# Interface mutations in a minibinder against a bacterial methyltransferase

The target was a bacterial class I SAM-dependent methyltransferase, possibly a single domain of the full protein. The site spanned loops, strands and helices, mixing aromatic side chains with polar and charged ones.

Target sequence: MNVAYDQYYQTENYFGEPYPELIQFMQDHPEKGKVLDLGCGQGRDAIALARLGYVVTGIDNSKVGIDQMLEISRAEKLKLEGQVGDIYSFDGFNEFDIILLDSMFHFAKEDREKEIGFLKKIVANIKKGGILICCMQDAEDKVKTFKETIDTEVNPILLVDKAFPYLFEDSESGQQFAIDYRMMVLKI

Starting 68-residue binder: MNPKGFAYDLIDAVEQNPENAEAAYSSLSRLVAEFAPDDDSPDPAERFLERLGIDTEDSAVRRILARR

In silico complex, binder last:
């Protein structure tokens, strides 16, 4: 039984593990190059990818999150570094083979224009042939906004486009609901 | 993972179906424990959302917080 099955049955602790779909893609990807994790938080994804052999840079505005991630990186001697900073001011995109956008885009009314502008900046500055990985809520209007923003700027190759459920559970009542997430992997 | 985007996903799920509020609160409580483990205020979930810049007067947010 693969890791995806085990996580699917462990509904209470989804926050502790990256999406199995992301891990499967990154395991199968032939070159363990340089990854940028934008909005890495405490490094859930960044730590997992560094353990797979990637050279990872995480950026987040939370010093607490970066410090916790770097403590694990040092203890395990991972090729993982972190920067505390405003992700919207970042301009080193062309140094990375893969850019990871996990839960970066929601396109909420207040943030929609800012997020579209930032996505355009990423696409304009990622290296040629670079890979963009987006994990977001599988909502038709949000996925459409993401795809149309990209298609306005470039003609990408869509390598992966998968939807999958993520289960949330109230531990006392046992009440559950699922949010459908979507992983889109694009070669720019 | 970006915690602000994840919090918005929970808020949207409650907006679509208010019955999701209890499970959403449990998930938000996990997020708070991961990202603000030292917060001992009486309303750590509300404080966490405020620090993310999320409007805590939003009706779906109020439904989530009412389940604490």
């Amino acid at each position: 039984m693969n890791v995806a099955y085990d996580q699917y049955y462990q509904t209470e602790n989804y926050f502790g593990e990256p999406y199995p779909e992301l891990i499967q893609f990154m395991q199968d990807h032939p070159e363990k190059g340089k990854v940028l994790d934008l909005g890495c938080g405490q490094g859930r994804d960044a730590i997992a990818l560094a353990r797979l052999g990637y050279v990872v840079t995480g950026i987040d505005n939370s010093k607490v999150g970066i410090d916790q991630m770097l403590e694990i990186s040092r203890a395990e001697k991972l090729k993982l570094e972190g920067q505390v900073g405003d992700i919207y001011s970042f301009d080193g995109f062309n140094e990375f083979d893969i850019i990871l956008l996990d839960s970066m885009f929601h396109f909420a009314k207040e943030d929609r224009e800012k997020e579209i502008g930032f996505l355009k900046k990423i696409v304009a500055n990622i290296k040629k042939g670079g890979i963009l990985i987006c994990c977001m809520q599988d909502a038709e209007d949000k996925v459409k906004t993401f795809k149309e923003t990209i298609d306005t700027e470039v003609n990408p190759i869509l390598l992966v486009d998968k939807a999958f459920p993520y289960l949330f559970e109230d531990s006392e009542s046992g009440q559950q609901f699922a949010i459908d997430y979507r992983m889109m992997v694009l070669k720019i | 993972m970006n915690p602000k985007g994840f919090a918005y996903d929970l808020i949207d799920a409650v907006e679509q179906n208010p019955e999701n509020a209890e499970a959403a609160y449990s998930s938000l409580s996990r997020l708070v424990a991961e990202f603000a483990p030292d917060d001992d205020s009486p309303d750590p979930a509300e404080r966490f959302l405020e620090r993310l810049g999320i409007d805590t007067e939003d009706s779906a947010v109020r439904r989530i917080l009412a389940r604490r």

All structures and binding effects were computed, not measured, and may be mistaken. Each candidate was built from and compared with the reference, the best design up to that point.

## Around target Phe177

Owing to Leu10Asp, the complex was predicted to weaken. Leu10, in the binder's first helix, had packed against target Phe177, whereas the aspartate candidate gave no reliable pose. A short, charged side chain was probably a poor partner for the aromatic ring.

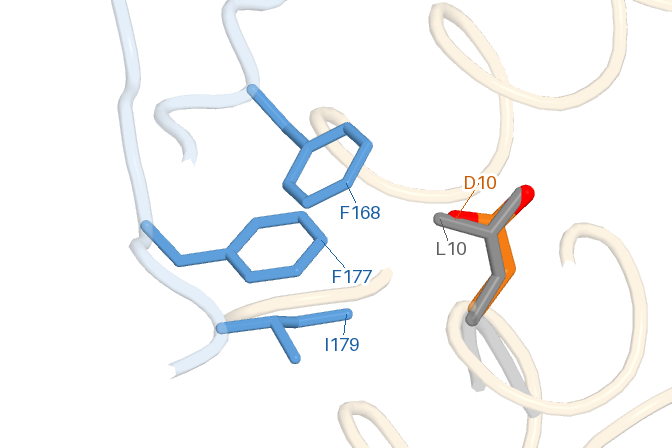
Leu10Asp overlaid on the earlier design's pose near target Phe168, Phe177 and Ile179, with the old side chain gray, the new one orange and target residues blue. Here and below, any dashes link polar atoms that lie close in one sampled model; the description keeps to bonds found in a majority of the models.

The computed outcome of Leu10Glu was negative for binding. Again, no pose could be assigned with confidence. The extra methylene apparently did not offset the cost of placing a carboxylate against Phe177.

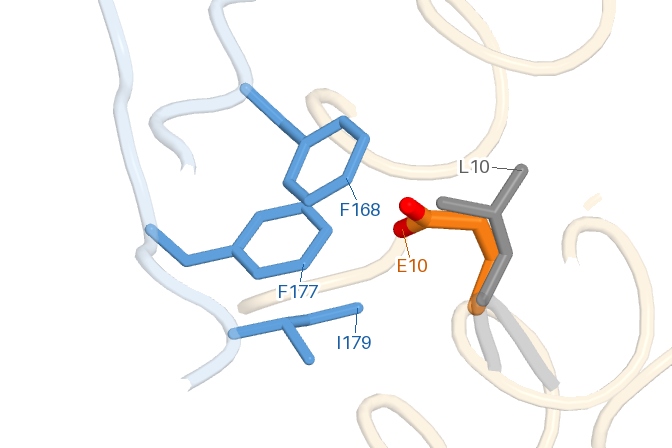
Leu10Glu overlaid on the earlier design's pose near target Phe168, Phe177 and Ile179.

The Asn20Phe candidate was predicted to bind about as tightly as the reference, which was retained. Both side chains, in the binder's second helix, packed on target Phe177, and binder Ala23 gained contact with target Asp170. The added ring reached no new partner, which may explain the lack of benefit.

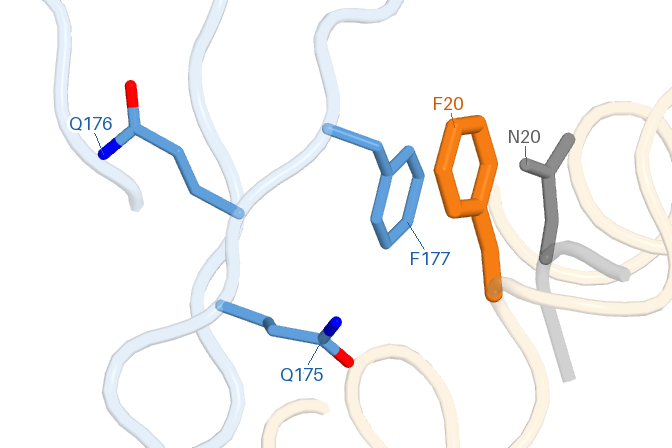
Asn20Phe with target Gln175, Gln176 and Phe177.

## Around target His106

In the model, Tyr8Leu/Ala23Leu neither helped nor hurt binding, and the pair was set aside. Binder Leu8 lay against target His106, as the tyrosine had. Leu23 kept the alanine's contact with target Phe177 and also reached Asp170 and Gln175. The broader packing brought no net gain, although opposing effects of the two mutations could not be excluded.

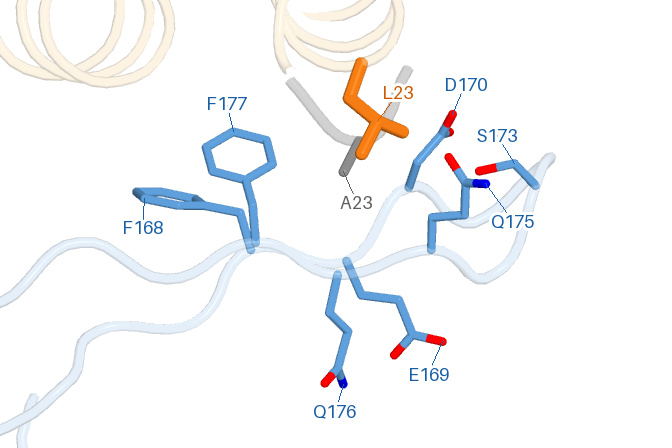
Ala23Leu with target residues including Asp170, Gln175 and Phe177.

With Tyr8Arg, the predicted complex strengthened greatly, and this candidate became the reference. The arginine, in the first helix, preserved the packing on target His106, extended it to Ala108 and formed a salt bridge with Glu110. A long cationic side chain likely suited this acidic loop, offering a charge pairing that neither tyrosine nor leucine could. The binder's N-terminus also rearranged, with Asn2 gaining a hydrogen bond to target Asp60.

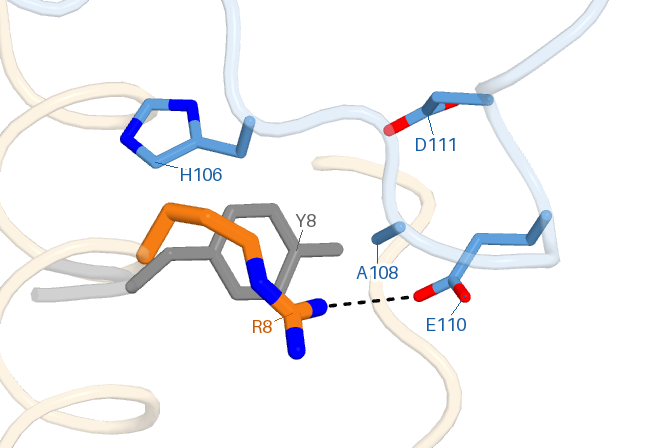
Tyr8Arg with target His106, Ala108, Glu110 and Asp111.

## Along the two binder helices

The computed outcome of Phe35His was strongly negative for binding. In the reference, this second-helix phenylalanine rested on target Phe15. The histidine lay against Gln42 instead, the pose shifted, and binder Asn2 and Asp9 lost hydrogen bonds to target Asp60 and Ser103, respectively. The smaller, more polar ring probably could not sustain an aromatic contact that helped position the binder.

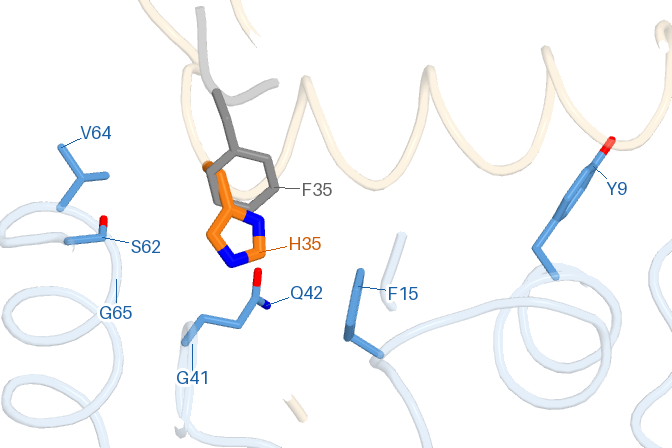
Phe35His with target residues including Phe15, Gly41 and Gln42.

The Leu10Gln candidate was predicted to bind far less tightly than the reference. The glutamine gave up the packing on target Phe177 and only grazed Ile179 and Tyr181. The binder moved, and its Arg30 lost a salt bridge to target Asp170. Since a neutral amide was unfavorable, as both acids had been, the position appeared to need hydrophobic packing and not merely an absence of charge.

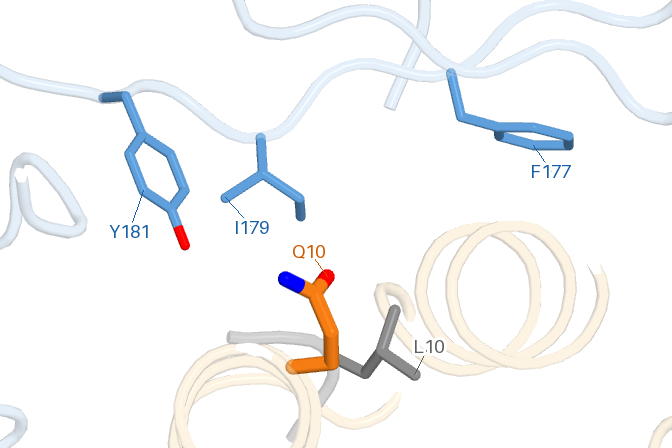
Leu10Gln with target Phe177, Ile179 and Tyr181.

Glu34His had little effect on modelled binding and was not adopted. The second-helix glutamate had packed on the target's Tyr8 and Tyr9, while the histidine hydrogen-bonded to target Gln42 and Gln68. One set of contacts seemed to substitute for the other.

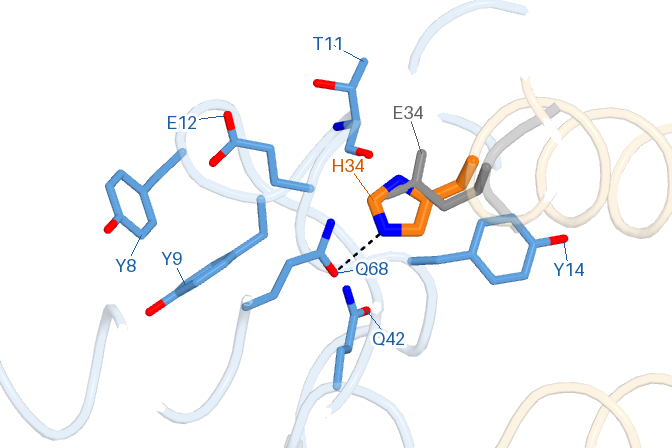
Glu34His with target residues including Tyr8, Tyr9, Gln42 and Gln68.

## The binder's N-terminal region and position 34

With Asn2Tyr/Ile54Tyr, the predicted complex weakened sharply. In the N-terminal loop, binder Tyr2 lost the asparagine's hydrogen bond to target Asp60, instead making backbone hydrogen bonds with Gly39 and Asp102 and packing on Gly39, Ile87, Ser103 and Met104. Binder Ile54, in another loop, had only brushed target Glu110, and Tyr54 made no lasting contact. The pose shifted, separating binder Leu10 from target Phe177. Position 2 was the likelier cause, but the mutations were not tested separately.

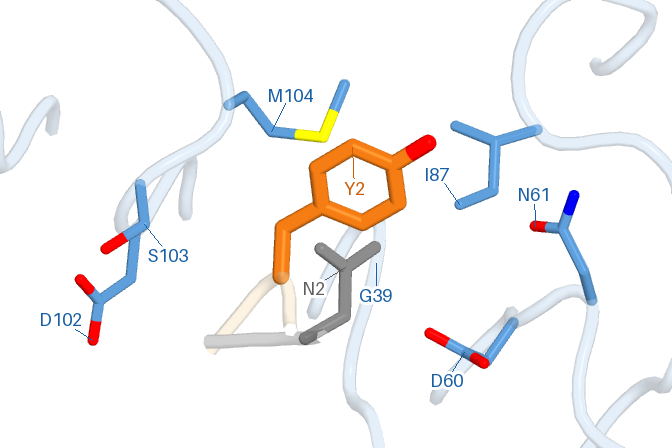
Asn2Tyr with target residues including Gly39, Asp60, Ile87 and Asp102.

The computed outcome of Asp9Asn was positive for binding, and the mutation was carried forward. This first-helix residue kept its hydrogen bonds to target Ser103, His106 and Tyr181, while its packing spread from Tyr181 to Tyr166, Phe168 and Ile179. Binder Arg8 also gained a salt bridge with target Asp111, and Leu10 reached Phe168. A neutral amide was probably easier than a carboxylate to bury among these largely aromatic residues.

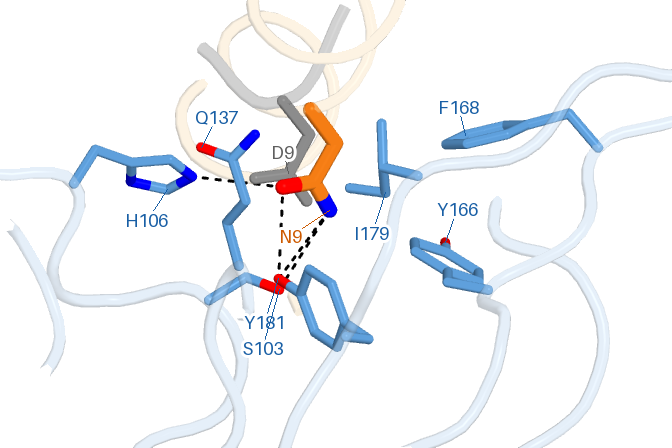
Asp9Asn with target residues including Ser103, His106, Tyr166, Phe168 and Tyr181.

The Ala24Ser/Glu34Lys candidate was predicted to bind less tightly than the reference. Both mutations lay in the second helix, where position 24 made only marginal contact with target Phe177 before and after. In the updated reference, Glu34 hydrogen-bonded to target Gln42 and Gln68, whereas the lysine packed on Tyr14. Losing those bonds may have mattered, although a contribution from the serine could not be ruled out.

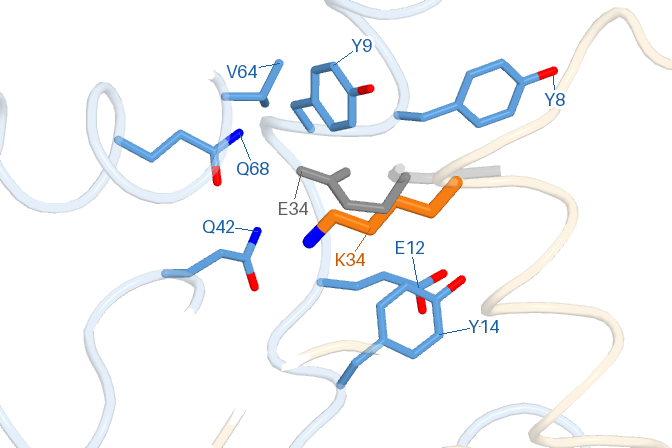
Glu34Lys with target residues including Tyr14, Gln42 and Gln68.

Asn2Met hurt modelled binding severely. The methionine packed on target Gly39 and Ile87 but lacked the asparagine's hydrogen bonds to Asp60 and the Gly39 backbone. Neighboring binder Met1 also lost its backbone bonds to target Gly39 and Gly41. Together with the Tyr2 candidate, this suggested that a small polar side chain anchored the N-terminus better than a bulky one.

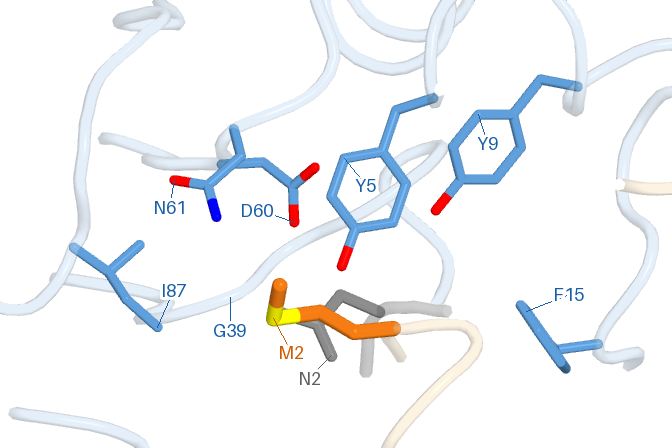
Asn2Met with target residues including Gly39, Asp60 and Ile87.

With Pro3Tyr, the predicted complex stayed about as stable as before, so the proline was kept. At the start of the first helix, the tyrosine maintained the packing on target Phe15 and added Ser62. Binder Met1 lost contacts with target Gly41 and Arg44, which may have cancelled any gain.

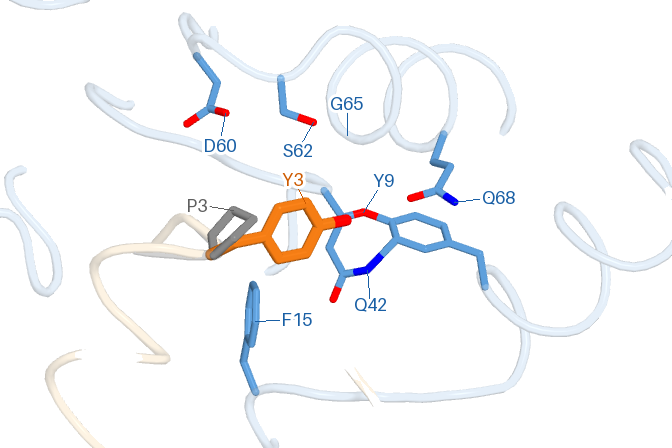
Pro3Tyr with target residues including Phe15 and Ser62.

## The target's Asp170 region and the third binder helix

The computed outcome of Ser26Arg/Ser27Asn was positive for binding, making this candidate the reference. In the second helix, Arg26 replaced the serine's hydrogen bond to target Asp170 with a salt bridge and packed on Glu172. Ser27 had scarcely reached target Asp170 and Phe177, whereas Asn27 hydrogen-bonded to the Glu169 backbone. Both changes plausibly complemented this acidic stretch, and neither could be credited alone.

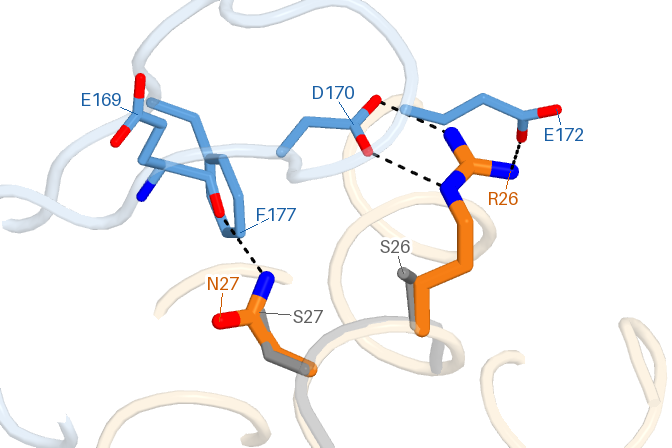
Ser26Arg/Ser27Asn with target Glu169, Asp170, Glu172 and Phe177.

The Leu52Gln candidate was predicted to bind about as tightly as the reference and was not retained. Neither side chain at this third-helix position made persistent contact with the target, consistent with the neutral result.

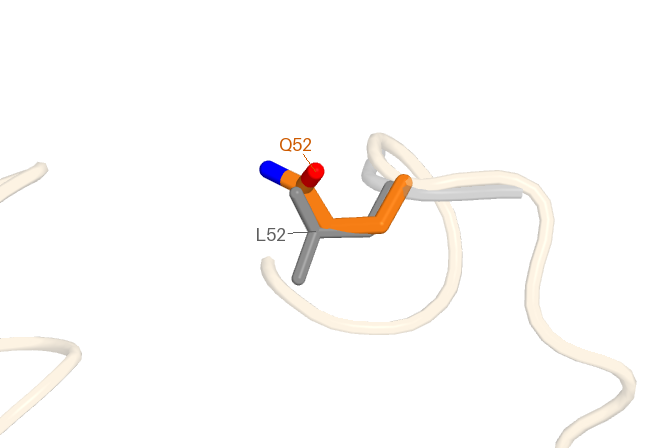
Leu52Gln, with no target residue close enough to be drawn.

## Requirements of the site

The best design carried Tyr8Arg/Asp9Asn/Ser26Arg/Ser27Asn. It was predicted to bind far better than the starting binder, through a confidently modelled interface.

Final binder sequence: MNPKGFARNLIDAVEQNPENAEAAYRNLSRLVAEFAPDDDSPDPAERFLERLGIDTEDSAVRRILARR

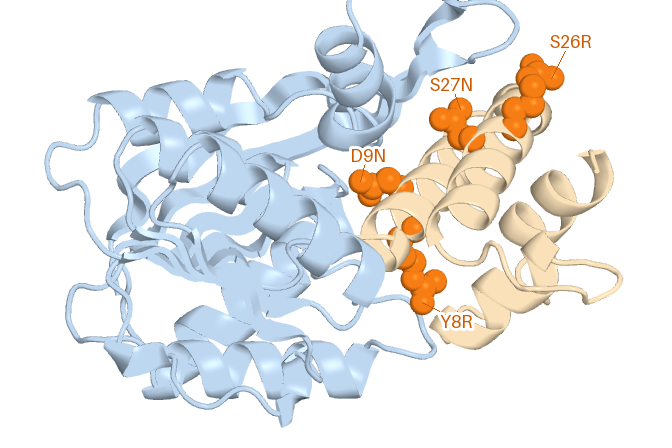
The final complex, with the target pale blue, the binder pale orange and side chains that differ from the start shown as orange spheres.

The predictions favored hydrophobic side chains against the target's aromatic surfaces: binder Leu10 on Phe168 and Phe177, and binder Phe35 on Phe15. They favored asparagine at binder position 9, hydrogen-bonding to target Ser103, His106 and Tyr181, and at position 2, hydrogen-bonding to target Asp60. The target's acidic patches suited arginine, with binder Arg8 engaging Glu110 and Asp111, and Arg26, tested only alongside Asn27, engaging Asp170.

The predictions argued against polar or acidic residues at binder position 10, histidine at 35, bulky residues at 2 and, less certainly, lysine at 34. Larger side chains at positions 3, 20 and 23 brought no evident gain in computed binding.